Target, a GFA family protein from Pseudomonadota: MVMSEQESRIWYGSCHCGQVKFTVITVLDKVVQCNCSICSKKGVLHHRVKPEQFQLLQGQEALQLYQFDTKEAKHWFCRHCGIHPFSNPRAAPDMISINVCCLDDFELDMVKPEVIPFDGRNWEAAVAKLNQQLNF

Starting nanobody (VHH), numbered sequentially along the chain: QVQLQESGGGLVQPGGSLRLSCAASGDINRLNILGWYRQSPGKQRELVATITNGGGIYHVYSVKGRFTISRENAKNAWYLQMNSLKPEDTGVYYCHAIDPEARESWGQGTQVTVSS

Modelled complex:
Amino acid sequence: MVMSEQESRIWYGSCHCGQVKFTVITVLDKVVQCNCSICSKKGVLHHRVKPEQFQLLQGQEALQLYQFDTKEAKHWFCRHCGIHPFSNPRAAPDMISINVCCLDDFELDMVKPEVIPFDGRNWEAAVAKLNQQLNF
Amino acid sequence: QVQLQESGGGLVQPGGSLRLSCAASGDINRLNILGWYRQSPGKQRELVATITNGGGIYHVYSVKGRFTISRENAKNAWYLQMNSLKPEDTGVYYCHAIDPEARESWGQGTQVTVSS
């Protein structure tokens, strides 16, 4: 059982230079650790949210899109400081995957989310299990 | 920062309804997120609902289906319609706003009491 009373709160997030600022309304109960080529280089822990849970406060003009291979996933980064605060994942392109390390008050040892490994190197075989584990 | 003032609180019996209003001193279209929080006796202030400048609406689990946030840009105001009120909804309700710089604005609070 994740935390009783499962009430969402507002989390504030930013890139390093502060030009990208956003909020996420969520219970940080689960994070995904993907081993694919880009995610392992980012060192990212992902938390997937629906669009209504996410609000970009500022920095649209600082955000730049990176895509590769099939160009299905959208990787957004701050062009000024290089931080990747969020993405639109291949497995759910209408959702937003938050880099939880960009949430200003996030500390893994304090929040203690369930860490779900995802074998992104074998995406087709792994994706159905991931979607089941991230049930919304 | 904008100044926020709540109104519409009061005493109501269980199952009743109240409509809270938040009036802002400035143009609410310059605010990214408008919201309502509440603080029940002996508890921390907690989120109730939000509405974004793009119209996205979020209600927390405990009020979903009973409360409805809405906004009226022409009046620089937003509202919380509270139906099917329970004693557990008793508390001080605060309107809240977040601007593009992530600066917060808070109202002074309005008391809602649900008791028989």

All structures and binding effects described here were predicted by computation, not measured.

## Step 1

With T50N, T52G, I98F and E101G in the binder, the complex was predicted to be far less stable than with the starting design, the first baseline. Originally, T50 lay against target I25, T52 against target Q55, and I98 against target I10, Y12 and L57, while E101 hydrogen-bonded to target Q58. The variant could not be placed reliably, and no single mutation could be blamed.

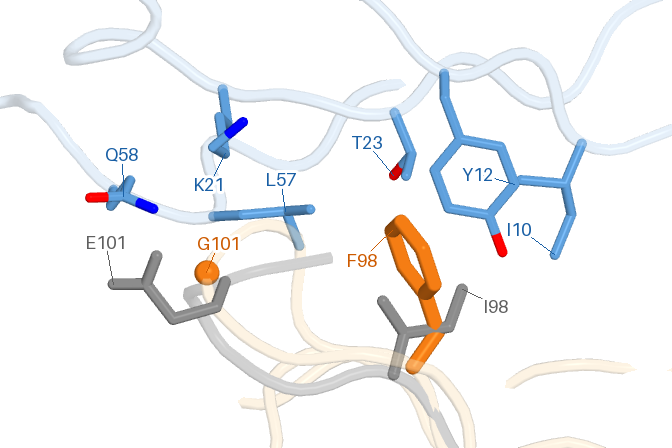
Binder I98F and E101G near target I10, Y12, L57 and Q58, with old side chains gray, new ones orange and target residues blue. Each close-up shows one of several predicted models, with close polar atoms joined by dashes; a bond that most other predictions lack is treated as absent in the text.

## Step 2

When N32K was applied to CDR1, predicted binding went up, and the variant became the baseline. Lysine kept the asparagine's contact with target L57 but not its hydrogen bond to that residue's backbone. Binder L47 gained contact with target I25, while binder P100 and E101 lost their hydrogen bonds to target Q58. These exchanges did not readily explain the gain.

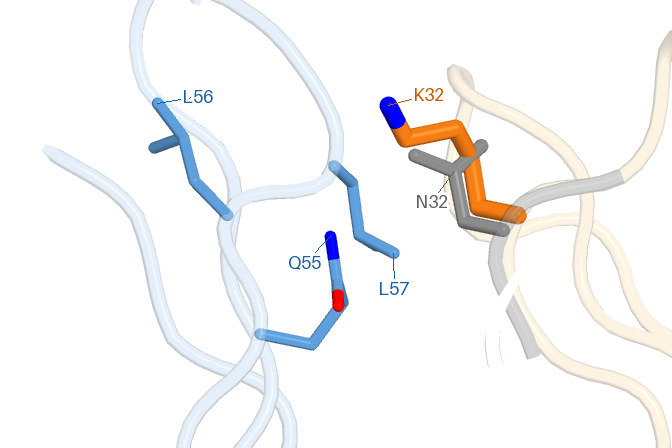
Binder N32K beside target Q55, L56 and L57.

## Step 3

A102T and E104V, in CDR3, left predicted affinity greatly diminished versus the baseline. Both original residues rested against target Y12, and E104 also hydrogen-bonded to it. No dependable binding mode emerged. Valine cannot form that side-chain bond, a plausible cause, although the bulkier threonine may have contributed.

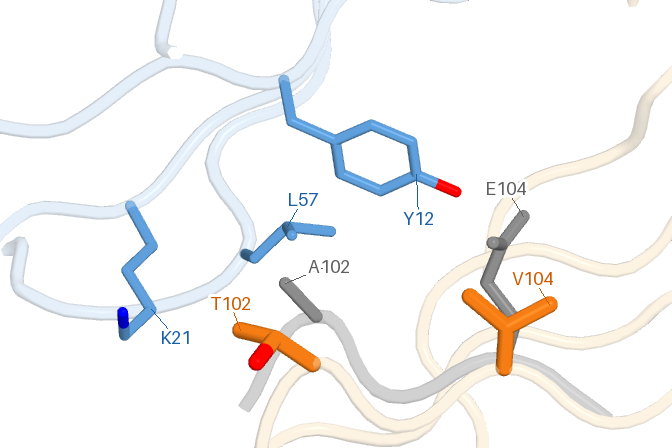
Binder A102T and E104V with target Y12, K21 and L57.

## Step 4

Binding was modelled for the K32L, T52L, G56V and E101G variant, and the result was a large loss. In the baseline, K32 touched target L57 and T52 touched target Q55, whereas G56 had no steady partner and E101 only grazed target K21 and Q58. The variant's position on the target was uncertain, leaving the cause unresolved.

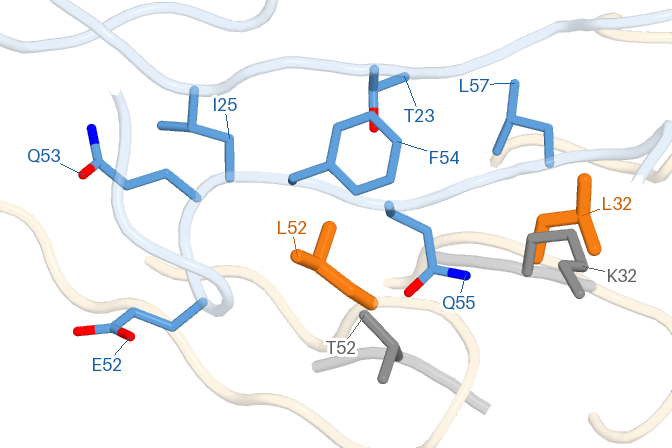
Binder K32L and T52L near target E52, Q53, Q55 and L57.

## Step 5

Introducing Y58F and E101Y brought a steep decline in predicted binding. Binder Y58, in CDR2, had hydrogen-bonded to target S8 and nestled against target S8, I25 and Q53, while binder E101 was peripheral. The variant had no convincing pose. Phenylalanine retains the ring without the hydroxyl, so the polar contact may have mattered, but the large new ring at 101 was another possible cause.

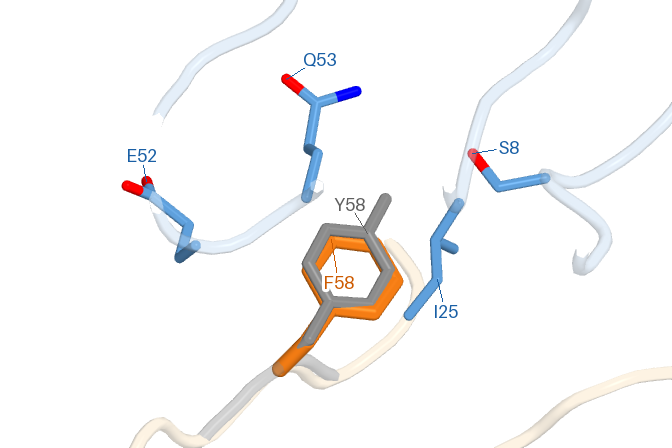
Binder Y58F among target S8, I25, E52 and Q53.

## Step 6

Once the binder acquired E104Q, the modelled complex was much less stable. Glutamate had both packed against and hydrogen-bonded to target Y12, and with glutamine no trustworthy arrangement was found. Because the two side chains are nearly the same size, this lone mutation suggested a need for the charged carboxylate, a stronger acceptor for a tyrosine hydroxyl than a neutral amide.

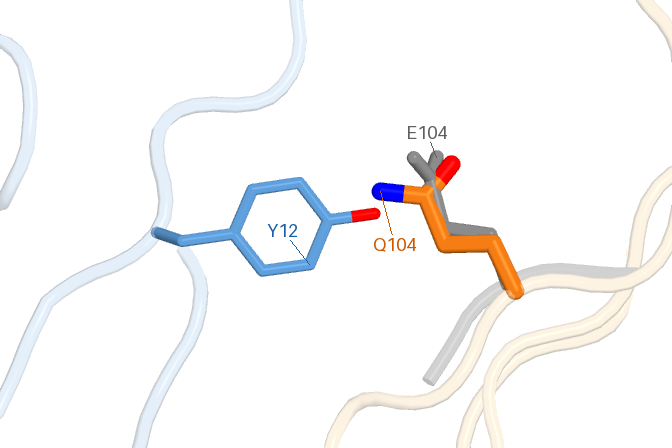
Binder E104Q beside target Y12.

## Step 7

With Y58L and A102Y applied, predicted binding went down sharply. Leucine removed the ring and hydroxyl that had engaged target S8, I25 and Q53, and tyrosine added considerable bulk where alanine had met target Y12. Either lost contact or crowding could have been responsible, but the new contacts could not be established.

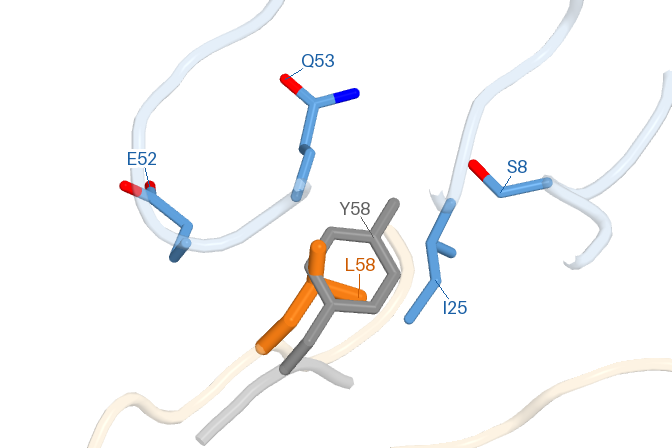
Binder Y58L with target S8, I25, E52 and Q53.

## Step 8

For K32N, T52S, G56T and P100A, computed affinity fell far below the baseline. The set reversed the favorable mutation of step 2, next to target L57, and removed a methyl group beside target Q55. Binder G56 and P100 had made little contact. Without a reliable pose, the loss could not be divided among the mutations.

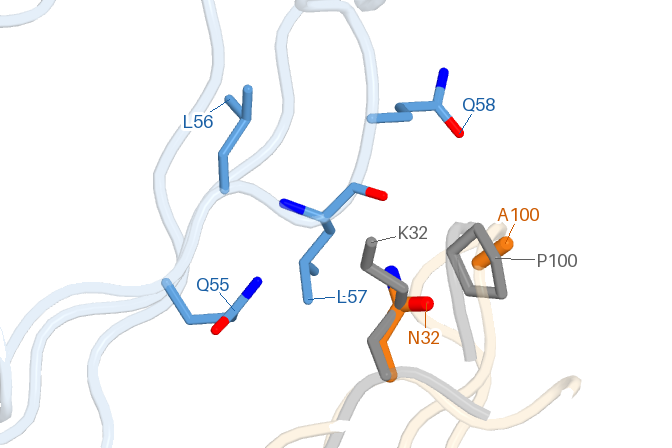
Binder K32N and P100A near target Q55, L57 and Q58.

## Step 9

The I33V and P100A variant was examined for binding, and the prediction was a gain, making it the new baseline. In CDR1, the shorter valine stayed against target Q55 but gave up target T23 and L57. In CDR3, proline had only brushed the target, whereas A100 made a backbone hydrogen bond to target Q58. Binder T52 also gained a hydrogen bond to target Q55. The smaller residues may have let the loops settle better, though neither was tested alone.

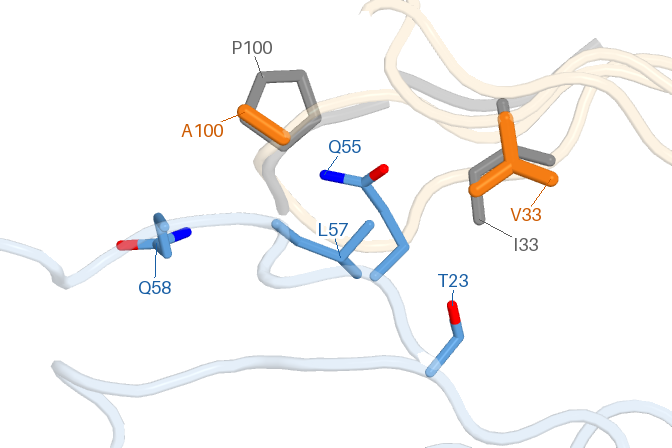
Binder I33V and P100A with target T23, Q55, L57 and Q58.

## Step 10

Introducing K32V, V33H, I98D and A102L gave a severe drop in expected binding. Binder K32, V33 and A102 had contacted target L57, Q55 and Y12, respectively, and the variant found no clear placement. I98D was a reasonable suspect because it put a charge at the largely nonpolar patch of target I10, Y12 and L57, but its effect was not isolated.

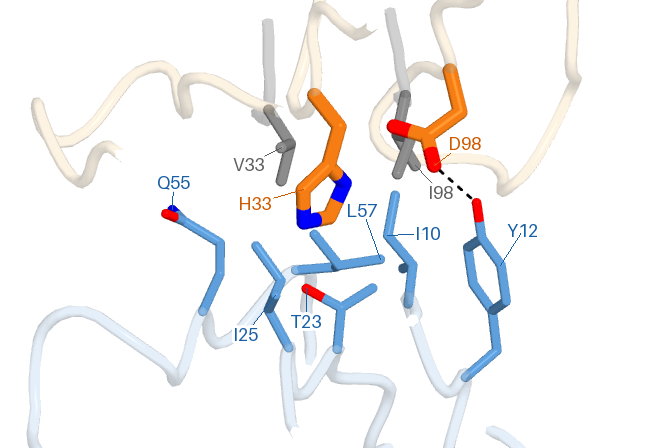
Binder V33H and I98D near target I10, Y12, Q55 and L57.

## Step 11

With T52N and G56T in CDR2, the complex was predicted to be about as stable as before. Asparagine, another small polar residue, reproduced threonine's packing and hydrogen bond with target Q55. T56 reached target E52, where glycine had made no lasting contact. That extra contact brought no evident net benefit, and the baseline was kept.

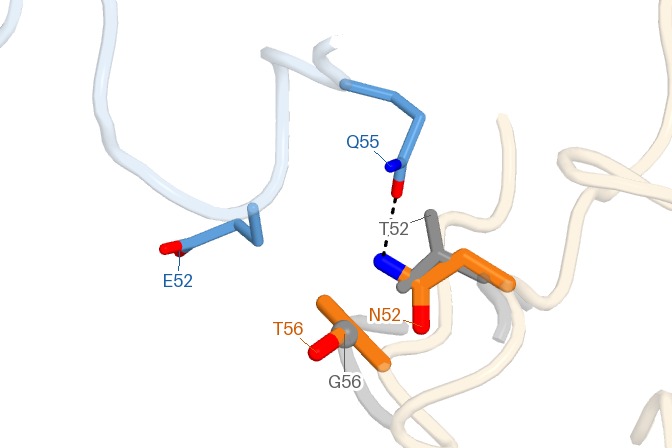
Binder T52N and G56T beside target E52 and Q55.

## Step 12

When I98L was applied to CDR3, computed binding went down steeply. Isoleucine had spanned target I10, Y12 and L57, but leucine reached only Y12. Binder L47 also lost target I10, and the hydrogen bonds from binder T52 to target Q55 and binder A100 to target Q58 disappeared. As the two isomers are similarly hydrophobic, the position of the side-chain branch probably mattered for seating the wider interface.

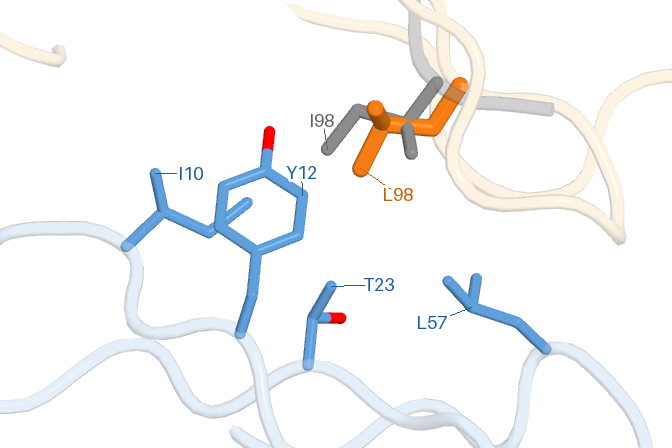
Binder I98L among target I10, Y12, T23 and L57.

## Step 13

T52R and D99L left modelled affinity much reduced from the baseline. The long arginine abandoned target Q55, instead hydrogen-bonding to the backbone of target P51 and F54 and leaning on target E52. Binder position 99 skimmed target L57 both before and after, and binder A100 lost its bond to target Q58. The new hydrogen bonds apparently did not offset what the pair disturbed.

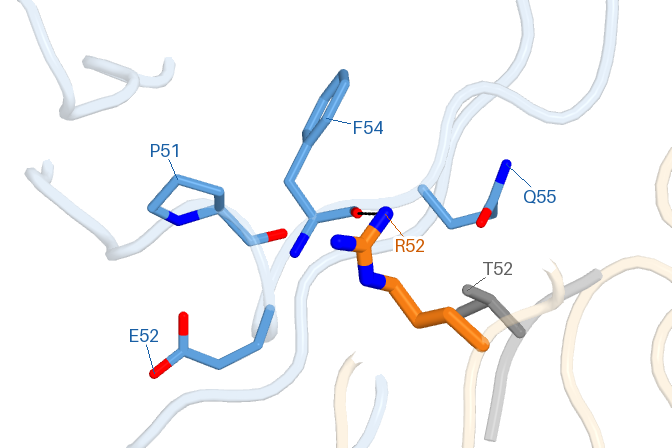
Binder T52R with target P51, E52, F54 and Q55.

## Step 14

Binding was computed for the N29S, L31F, G56T and I57P variant, and the result was a gain, so all were carried forward. Binder positions 29 and 31 had no steady target contact in either form. T56 packed against target E52, P57 only grazed that residue as isoleucine had, and binder T52 lost its hydrogen bond to target Q55. The T56 contact had also appeared in step 11 without a gain, so contacts alone did not explain this one. A change in loop shape or stiffness was possible.

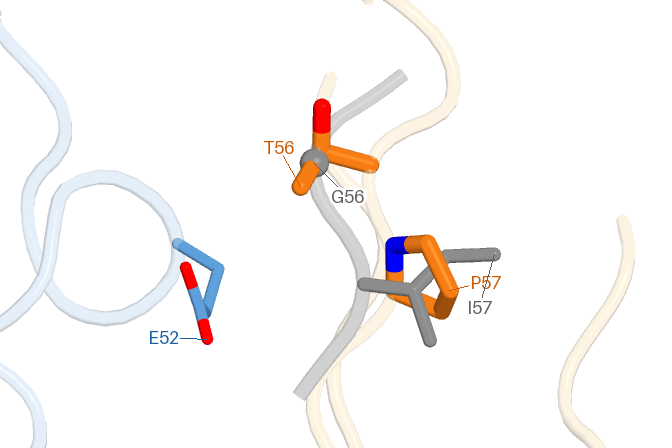
Binder G56T and I57P beside target E52.

## Step 15

Introducing I98K produced a large decline in predicted binding. A flexible, charged side chain replaced the isoleucine that had fitted against target I10, Y12 and L57, and no credible pose remained. Together with step 12, this suggested that the patch favored both nonpolar character and a particular shape.

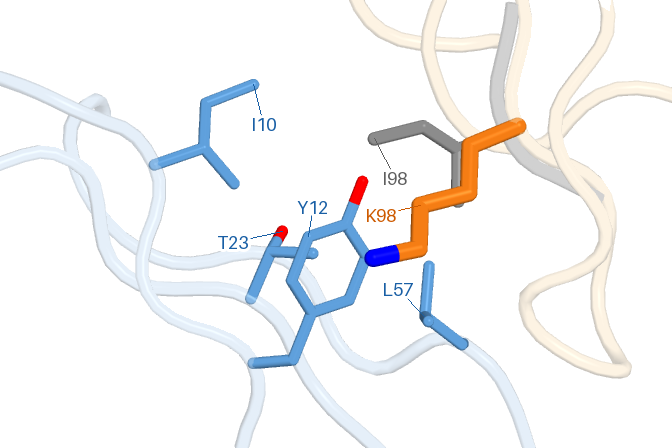
Binder I98K near target I10, Y12, T23 and L57.

## Step 16

After the binder acquired T52S and Y58S, the complex was expected to be far less stable. T52 had rested on target Q55, and Y58 had engaged target S8, I25 and Q53. The variant's binding mode was unresolved. Serine offers a hydroxyl but was probably too short to stand in for tyrosine, although T52S may have shared the blame.

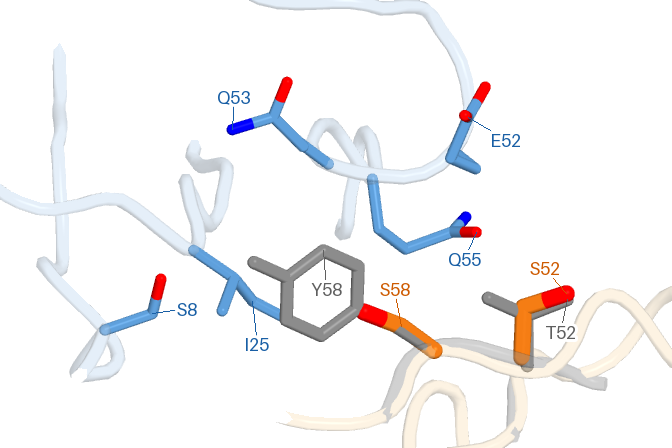
Binder Y58S and T52S with target S8, I25, Q53 and Q55.

## Step 17

With K32L, T52N, N53D and G54Q, predicted affinity was roughly retained, and the baseline stood. Leucine kept the contact with target L57 and added target Q55, while N52 traded packing on target Q55 for a hydrogen bond to it. Binder position 53 remained marginal, and 54 still had no steady partner. This edge of the interface seemed to accept alternative side chains.

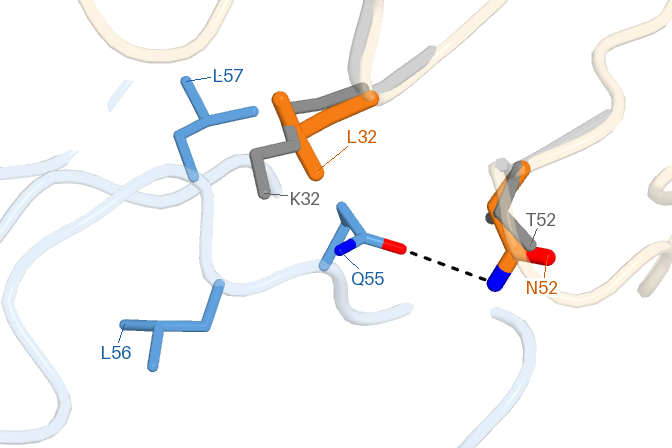
Binder K32L and T52N beside target Q55, L56 and L57.

## Final design

The best design came from step 14 and was predicted to bind far better than the start, with a confidently modelled interface. It carried N29S, L31F, N32K, I33V, G56T, I57P and P100A.

Final sequence: QVQLQESGGGLVQPGGSLRLSCAASGDISRFKVLGWYRQSPGKQRELVATITNGGTPYHVYSVKGRFTISRENAKNAWYLQMNSLKPEDTGVYYCHAIDAEARESWGQGTQVTVSS

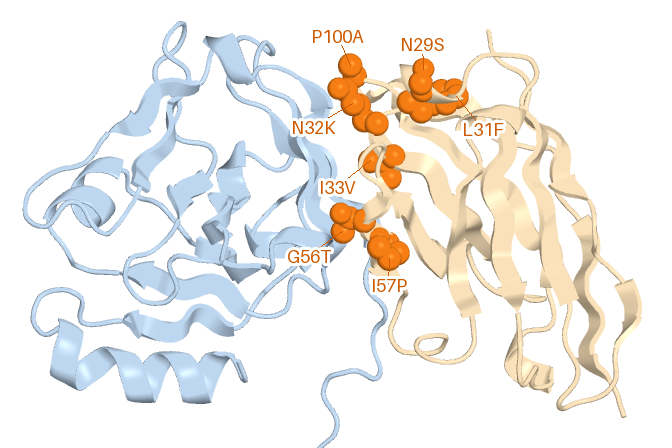
The whole final complex, with the target pale blue, the binder pale orange and side chains that differ from the start as orange spheres.

## What the target wanted

The predictions favored keeping the CDR3 contacts around target Y12. Binder position 98 did best as isoleucine, spanning target I10, Y12 and L57, and position 104 as glutamate, hydrogen-bonded to Y12. Even the conservative I98L and E104Q were each very costly alone. Tyrosine at binder 58, bonded to target S8 and packed against target I25 and Q53, and a small alanine at binder 102 also appeared important, though they were only ever changed alongside other positions.

The framework supplied further contacts that were never tested by mutation: binder L47 against target R9 and I10, and binder V60, Y61 and S62 around target E7. Binder T50, in CDR2, stayed against target I25.

The room for change lay mainly beside target E52, Q55, L57 and Q58. In the combinations tried, the predictions accepted lysine or leucine at binder 32, valine at 33, a small polar threonine or asparagine at 52, threonine at 56, proline at 57 and alanine at 100. They argued against charge or altered shape at 98 and a neutral residue at 104 and, less directly, against replacing Y58 or adding much bulk at 52 or 102. Extra hydrogen bonds alone were a poor guide to predicted affinity.